Nanobody variants against a Cyclobacteriaceae ATP-dependent zinc protease

The starting design was a 114-residue nanobody that lay against the strands of an ATP-dependent zinc protease from Cyclobacteriaceae, using all three CDR loops. All structures and effects described here came from computation, not experiment.

Target sequence, possibly a single domain: MKIIGRKERIHLPDWGVKNIIAKVDTGAYTSSIHCSHIAVDDGGVLHFVVLDPSHKQYKNTVQQTSTYEVKKVTSSSGQSEMRYKVKTRVVIFEEEIEAEFTLTNRSEMKYPILLGRKLLKGRFLVDVSKMYLAKKSKRTAL

Starting nanobody: QVQLVESGGGLVQVGGSLRLSCVVSGSRFINPDMGWYRQAPGKRREMVADIMVLRPPKYAGSVKGRFTISRDNAKKTSYLQMNNVKPEDTGVYYCRLLDFGDYWGQGTQVTVSS

This is the structural model for those sequences.
Amino acid sequence: MKIIGRKERIHLPDWGVKNIIAKVDTGAYTSSIHCSHIAVDDGGVLHFVVLDPSHKQYKNTVQQTSTYEVKKVTSSSGQSEMRYKVKTRVVIFEEEIEAEFTLTNRSEMKYPILLGRKLLKGRFLVDVSKMYLAKKSKRTAL
Amino acid sequence: QVQLVESGGGLVQVGGSLRLSCVVSGSRFINPDMGWYRQAPGKRREMVADIMVLRPPKYAGSVKGRFTISRDNAKKTSYLQMNNVKPEDTGVYYCRLLDFGDYWGQGTQVTVSS
């Protein structure tokens, strides 16, 4: 079982995102990623844009999927909101993991991507004293 | 063609209430992010409130606790309830569609009189 630090650099190749910092969050079950926009069209297709212009990996590319989960959640203020979850490939330690991400608007967060327990379980032990272990060597730098 | 039509503006006395409406037509999205902005004479257009899929409604500090944004997705309508209005709330109020294109209404005048 590999050791993961409190922060790691990852790739999200399906979304064209390379070398972005993700924070390990053992307090969260499902991973999450900041999105600047999200909507459902009249054909039931989810449209979303990962990240925003404050992130150097931002490309303003509209992603679309017919395959997603949606749940209605009630906030502490009593307001209902929809939470959308999608699957995508995560590359970390030069390995590809299919992972589920809740699409969020977290413009006030320092780190736009959180890696939750669902991704970590059975794959990683967390060492909070370390970071960027996935970039520790030029794996296959041939 | 995406179009936004505001209504409900007019003259209101200090401390009074007014409700603004914005109807969206031509959008293919069933739950678009929407906002209300305003522009006072001689000032830049500023955000008043927004209502988004991804987070709870957000308000400018100057209107928090007095204004409430809401929406009815079936009617593709956003509402801005303005309570306890102040002279500084005078201006042109604009509806904005925030998703996948940048669309504005023509604006509706709100004038707060003493």

Numbering is sequential along each chain, with no antibody scheme. In CDR1, binder Arg28 and Ile30 made backbone hydrogen bonds with target Asp42 and Val40, Phe29 rested on Ala39, Asp41 and His47, and Asn31 hydrogen-bonded to Tyr84 and the Val40 backbone. In CDR2, binder Val53 and Leu54 met the target around Ile38. In CDR3, the Leu98 backbone bonded to target His37, and Phe100 covered His37, Ile38, Ala39, His47 and Val62. Each candidate carried paired substitutions in the binder and was compared with the incumbent, the best design up to that point.

F29I with L54I was predicted to bind much more weakly. No reliable pose emerged, so the damage could not be traced to either the loss of the ring against target His47 or the altered branching beside Ile38.

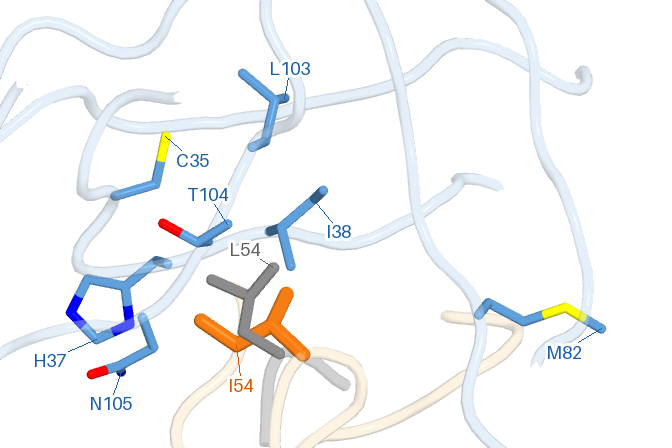
L54I, overlaid on the earlier pose near target Cys35, Ile38 and Thr104, with the old side chain gray, the new one orange and the target blue. Each close-up shows one of several predicted models, with close polar atoms joined by dashes; the text counts only contacts that most of the models share.

R28Y with I30F had far lower predicted affinity and could not be placed with confidence. Both positions had bonded to the target through their backbones, a pairing that bulky rings may have disturbed.

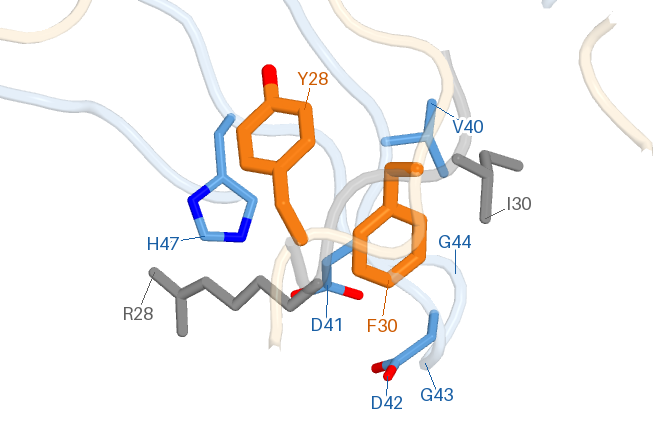
R28Y and I30F, overlaid on the earlier pose near target Val40, Asp41 and Asp42.

K58S with F100Y was expected to be a weaker binder. Position 58 made no lasting contact either way. Tyr100 kept target His37 and Val62 but lost Ile38, Ala39 and His47, suggesting that its hydroxyl fitted this largely nonpolar patch poorly.

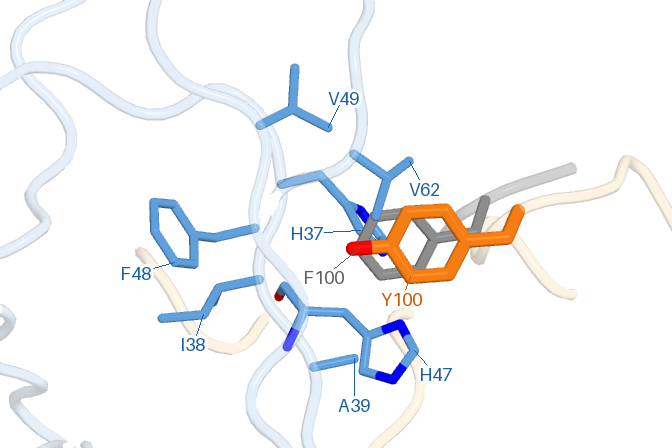
F100Y with target His37, Ile38, Ala39, His47 and Val62.

N31M with D99T left predicted affinity about the same. Met31 gave up the hydrogen bonds to target Val40 and Tyr84 and leaned on Met82, perhaps an even trade. Thr99, like the aspartate before it, only grazed the target.

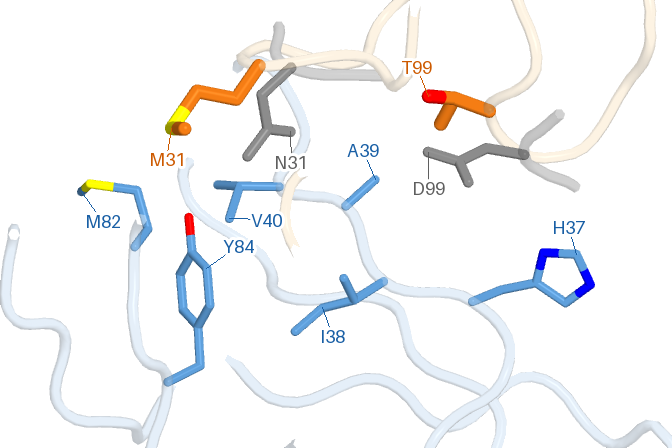
N31M and D99T with target Ala39, Val40, Met82 and Tyr84.

L54H with P56Y was predicted to diminish binding. His54 left target Cys35 and Asn105 and hydrogen-bonded to the backbone of Met82, Tyr84 and Leu103, while Tyr56 reached Ser75. Binder Phe100 lost Ile38. The new bonds may not have repaid the cost of burying a polar ring.

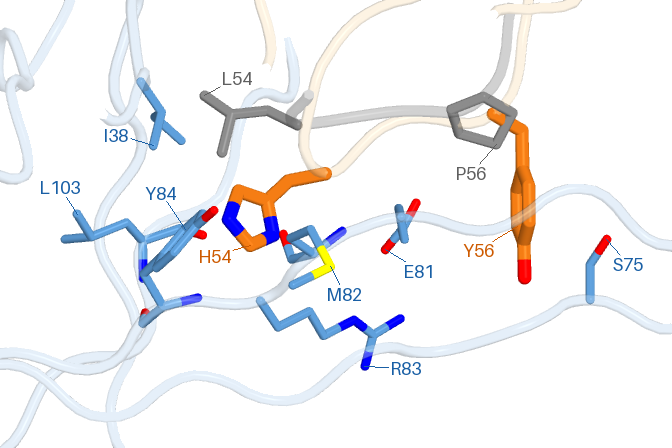
L54H and P56Y with target Ser75, Met82, Tyr84 and Leu103.

R28Q with F29I was expected to be a much weaker binder, and its pose was uncertain. Ile29 had now featured twice in such a result, hinting that target Ala39, Asp41 and His47 suited the flat phenyl ring, although the substitution was never tested alone.

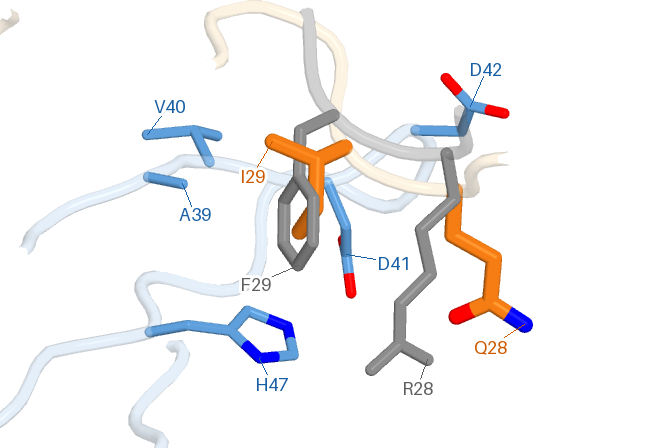
R28Q and F29I with target Ala39, Asp41, Asp42 and His47.

P56N with F100W made little difference to predicted binding. Position 56 stayed at the fringe, near target Glu81. The larger ring of Trp100 reached Val49 but let go of Ile38. The starting design remained the incumbent.

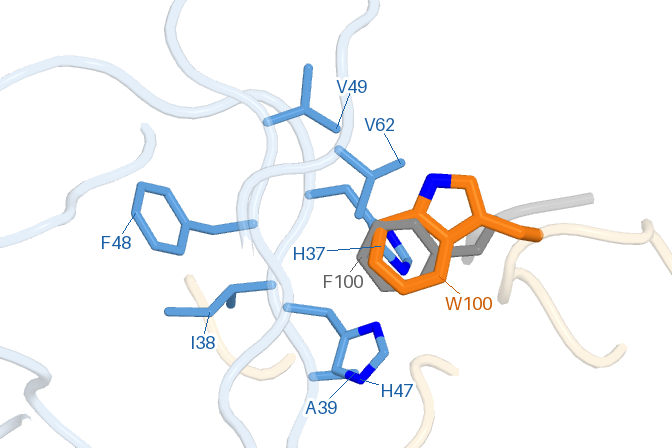
F100W with target His37, Ala39, His47, Val49 and Val62.

I30L with F100W was predicted to bind more tightly and became the incumbent. Leu30 kept the backbone bond to target Val40 while shifting its side chain onto Asp41 and Asp42, and binder Asn31 settled against Val40. This time Trp100 added Val49 without giving up Ile38. Leu30 may have helped seat the ring, though neither substitution was isolated.

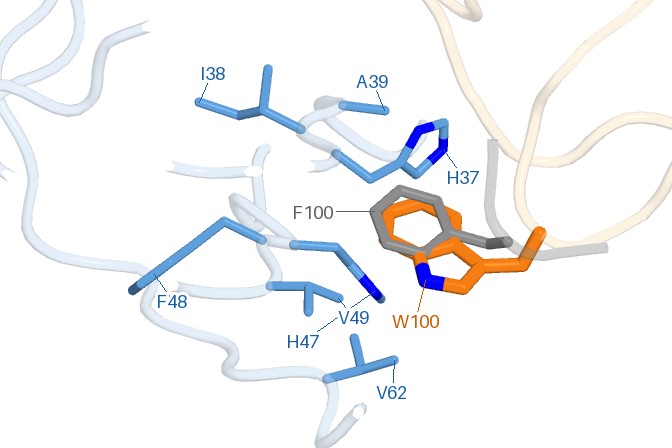
F100W with target His37, Ile38, His47, Val49 and Val62.

For V53Y with P56Y, predicted affinity was much lower, and no dependable pose was found. Val53 had fitted against target Ile38 and Tyr84, where a tyrosine may have lacked room. Tyr56 had also appeared in an earlier setback.

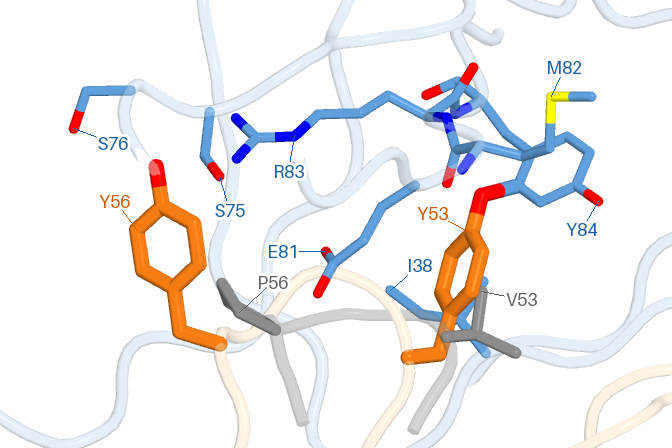
V53Y and P56Y with target Ile38, Ser75, Glu81 and Tyr84.

R28K with D99T was predicted to boost binding, and both were carried forward. Lys28 retained the backbone bond to target Asp42 and lay against Asp41, placing its positive charge near an acidic pair. Thr99 merely brushed Ala39, which binder Trp100 no longer contacted. Removing a negative charge from this area may have helped, although D99T had brought no net gain alongside N31M.

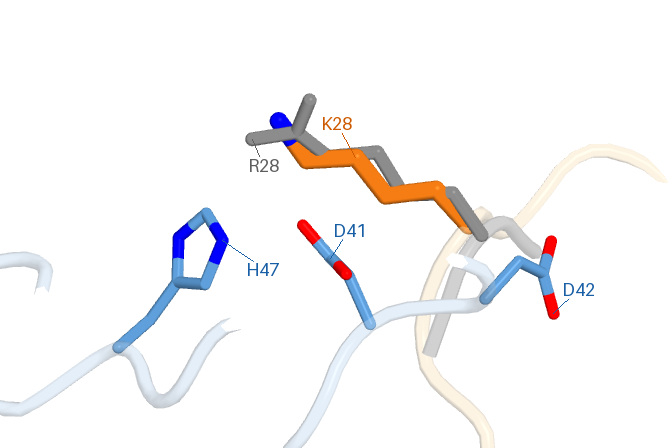
R28K with target Asp41, Asp42 and His47.

N31D with L54I was predicted to bind far more weakly. Asp31 lost the hydrogen bonds to target Val40 and Tyr84; unlike asparagine, aspartate cannot donate one to a backbone carbonyl. A salt bridge from binder Lys76 to target Asp42 also disappeared. Ile54 kept leucine's partners and added Leu103, so its contacts offered no explanation.

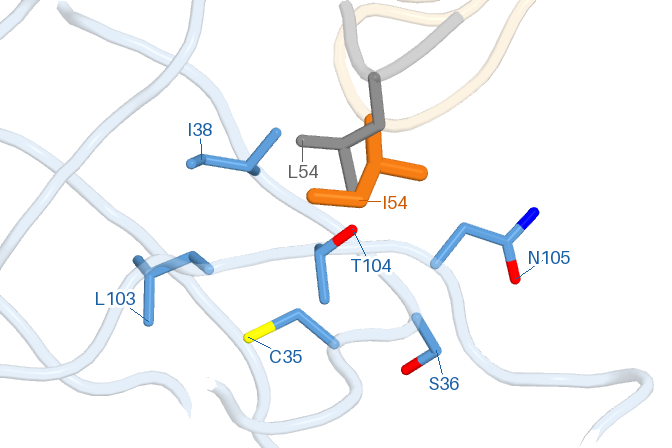
L54I with target Cys35, Ile38, Leu103, Thr104 and Asn105.

K28I with L54R was predicted to diminish binding sharply, leaving no trustworthy pose. The pair removed a positive charge beside target Asp41 and put a long, charged side chain where leucine had met Ile38. Either could have been responsible.

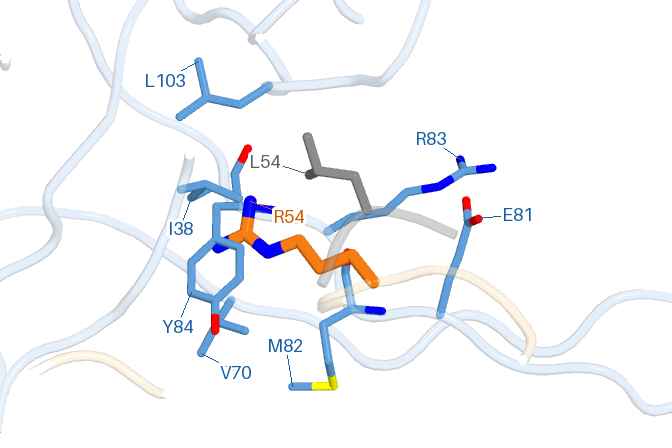
L54R, overlaid on the earlier pose near target Ile38, Met82 and Tyr84.

N31Y with W100I was expected to be a far weaker binder. Tyr31 lost asparagine's hydrogen bonds and scarcely reached target Tyr84. Ile100 held only His47 and Val62, apparently too small to span the patch. Binder Val53 and Lys76 also lost their contacts with Tyr84 and Asp42, and new contacts from Arg55 and Leu98 did not compensate.

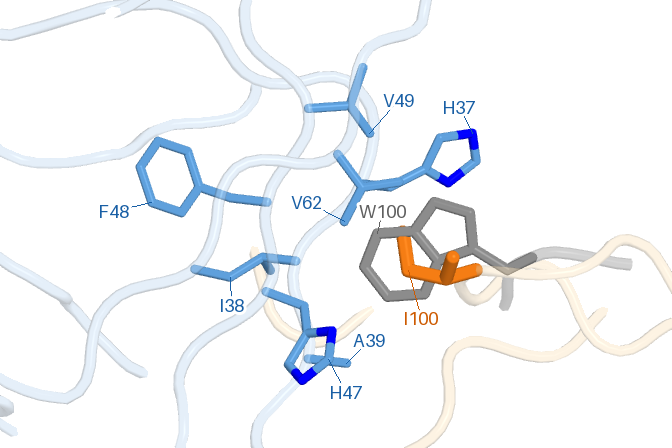
W100I with target His37, Ile38, His47, Val49 and Val62.

M52F with L54V had higher predicted affinity and replaced the incumbent. Position 52 made no persistent target contact before or after. The shorter Val54 exchanged target Cys35 for Tyr84 while keeping Ile38, Thr104 and Asn105. Binder Val53 gained Met82, and Arg55 met Asn105 and formed a salt bridge with Glu108. The smaller side chain may have let CDR2 settle closer, but Phe52 could also have reshaped the loop.

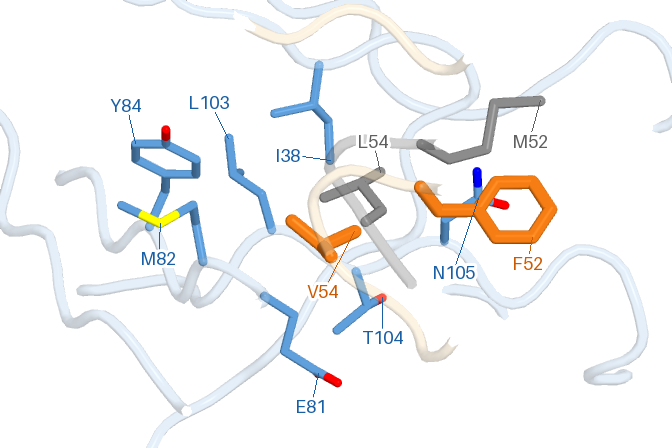
L54V and M52F with target Ile38, Met82, Tyr84, Thr104 and Asn105.

V54I with W100M was predicted to bind much more weakly. Ile54 lost target Tyr84 and Asn105, and Met100 kept only His47 and Val62, as isoleucine had there. Binder Arg55 lost its salt bridge, and Thr99 lost a contact with His37. Both the CDR2 and CDR3 patches appeared to have loosened.

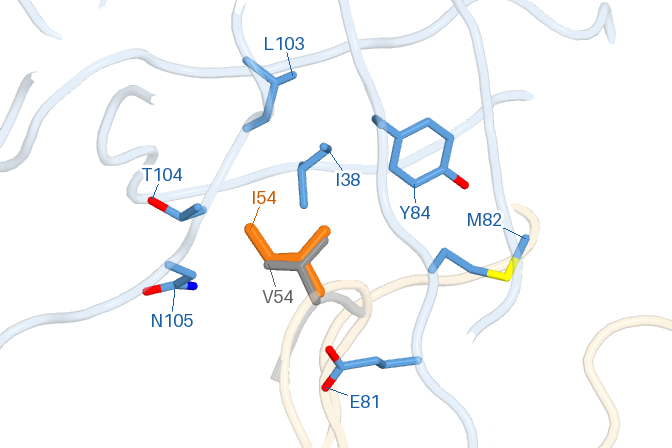
V54I with target Ile38, Tyr84, Thr104 and Asn105.

With F29H and P32L, predicted affinity was far lower and the complex had no convincing pose. Histidine offered a smaller, more polar ring to target Ala39, Asp41 and His47. Pro32 had hardly touched the target, but its rigidity may have shaped CDR1.

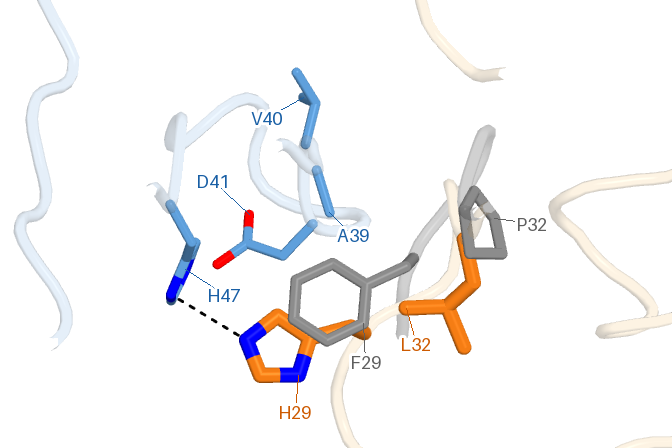
F29H and P32L with target Ala39, Val40, Asp41 and His47.

V54F with T99D was expected to be a much weaker binder. Phe54 left target Ile38, Thr104 and Asn105 for Val70, Met82 and Arg83, keeping Tyr84. Binder Val53 lost Ile38 and Met82, including a backbone bond to the latter, which suggested that the ring had displaced the loop. Asp99 gained hydrogen bonds to His37 and the Ile38 backbone, to no net benefit.

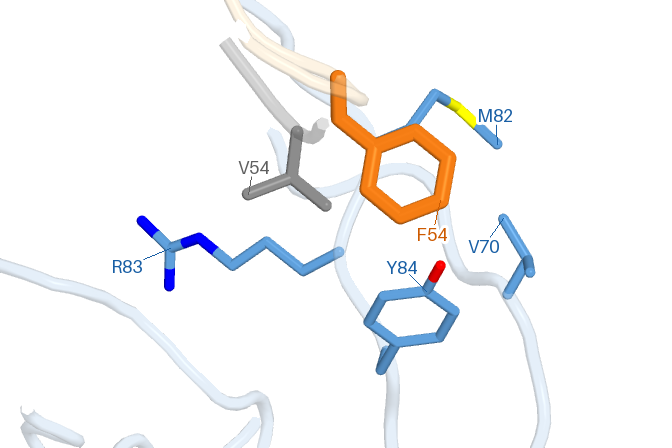
V54F with target Val70, Met82, Arg83 and Tyr84, the earlier binder overlaid on the new pose.

The best design overall carried R28K, I30L, M52F, L54V, D99T and F100W. It had a confidently modelled interface and was predicted to bind far more tightly than the start.

Final nanobody: QVQLVESGGGLVQVGGSLRLSCVVSGSKFLNPDMGWYRQAPGKRREMVADIFVVRPPKYAGSVKGRFTISRDNAKKTSYLQMNNVKPEDTGVYYCRLLTWGDYWGQGTQVTVSS

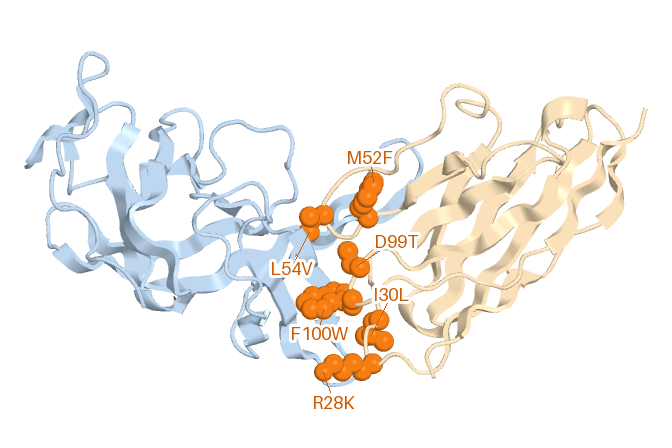
The final complex, with the target pale blue, the binder pale orange and the side chains that differ from the start as orange spheres.

For this target, the predictions favored a large aromatic without a hydroxyl at binder position 100, with tryptophan spanning target His37 to Ala39, His47 to Val49, and Val62, and threonine beside it at 99. In CDR1 they favored backbone pairing with target Val40 and Asp42, supported by lysine at 28, phenylalanine at 29 and leucine at 30. Asparagine at 31 supplied hydrogen bonds, though methionine appeared tolerable. In CDR2 they favored small nonpolar valines at 53 and 54 against target Ile38, Met82 and Tyr84, with Phe52 alongside. Salt bridges from binder Arg55 to target Glu108 and from Lys76 to Asp42 flanked the site.

The predictions argued against replacing Phe29, against rings at 30, 53 or 56, against aspartate or tyrosine at 31, and against tyrosine or a nonaromatic side chain at 100. At 54, they disfavored isoleucine, rings and arginine. Because substitutions always came in pairs, these preferences were inferences, firmest where a pattern recurred, as at 29, 54 and 100.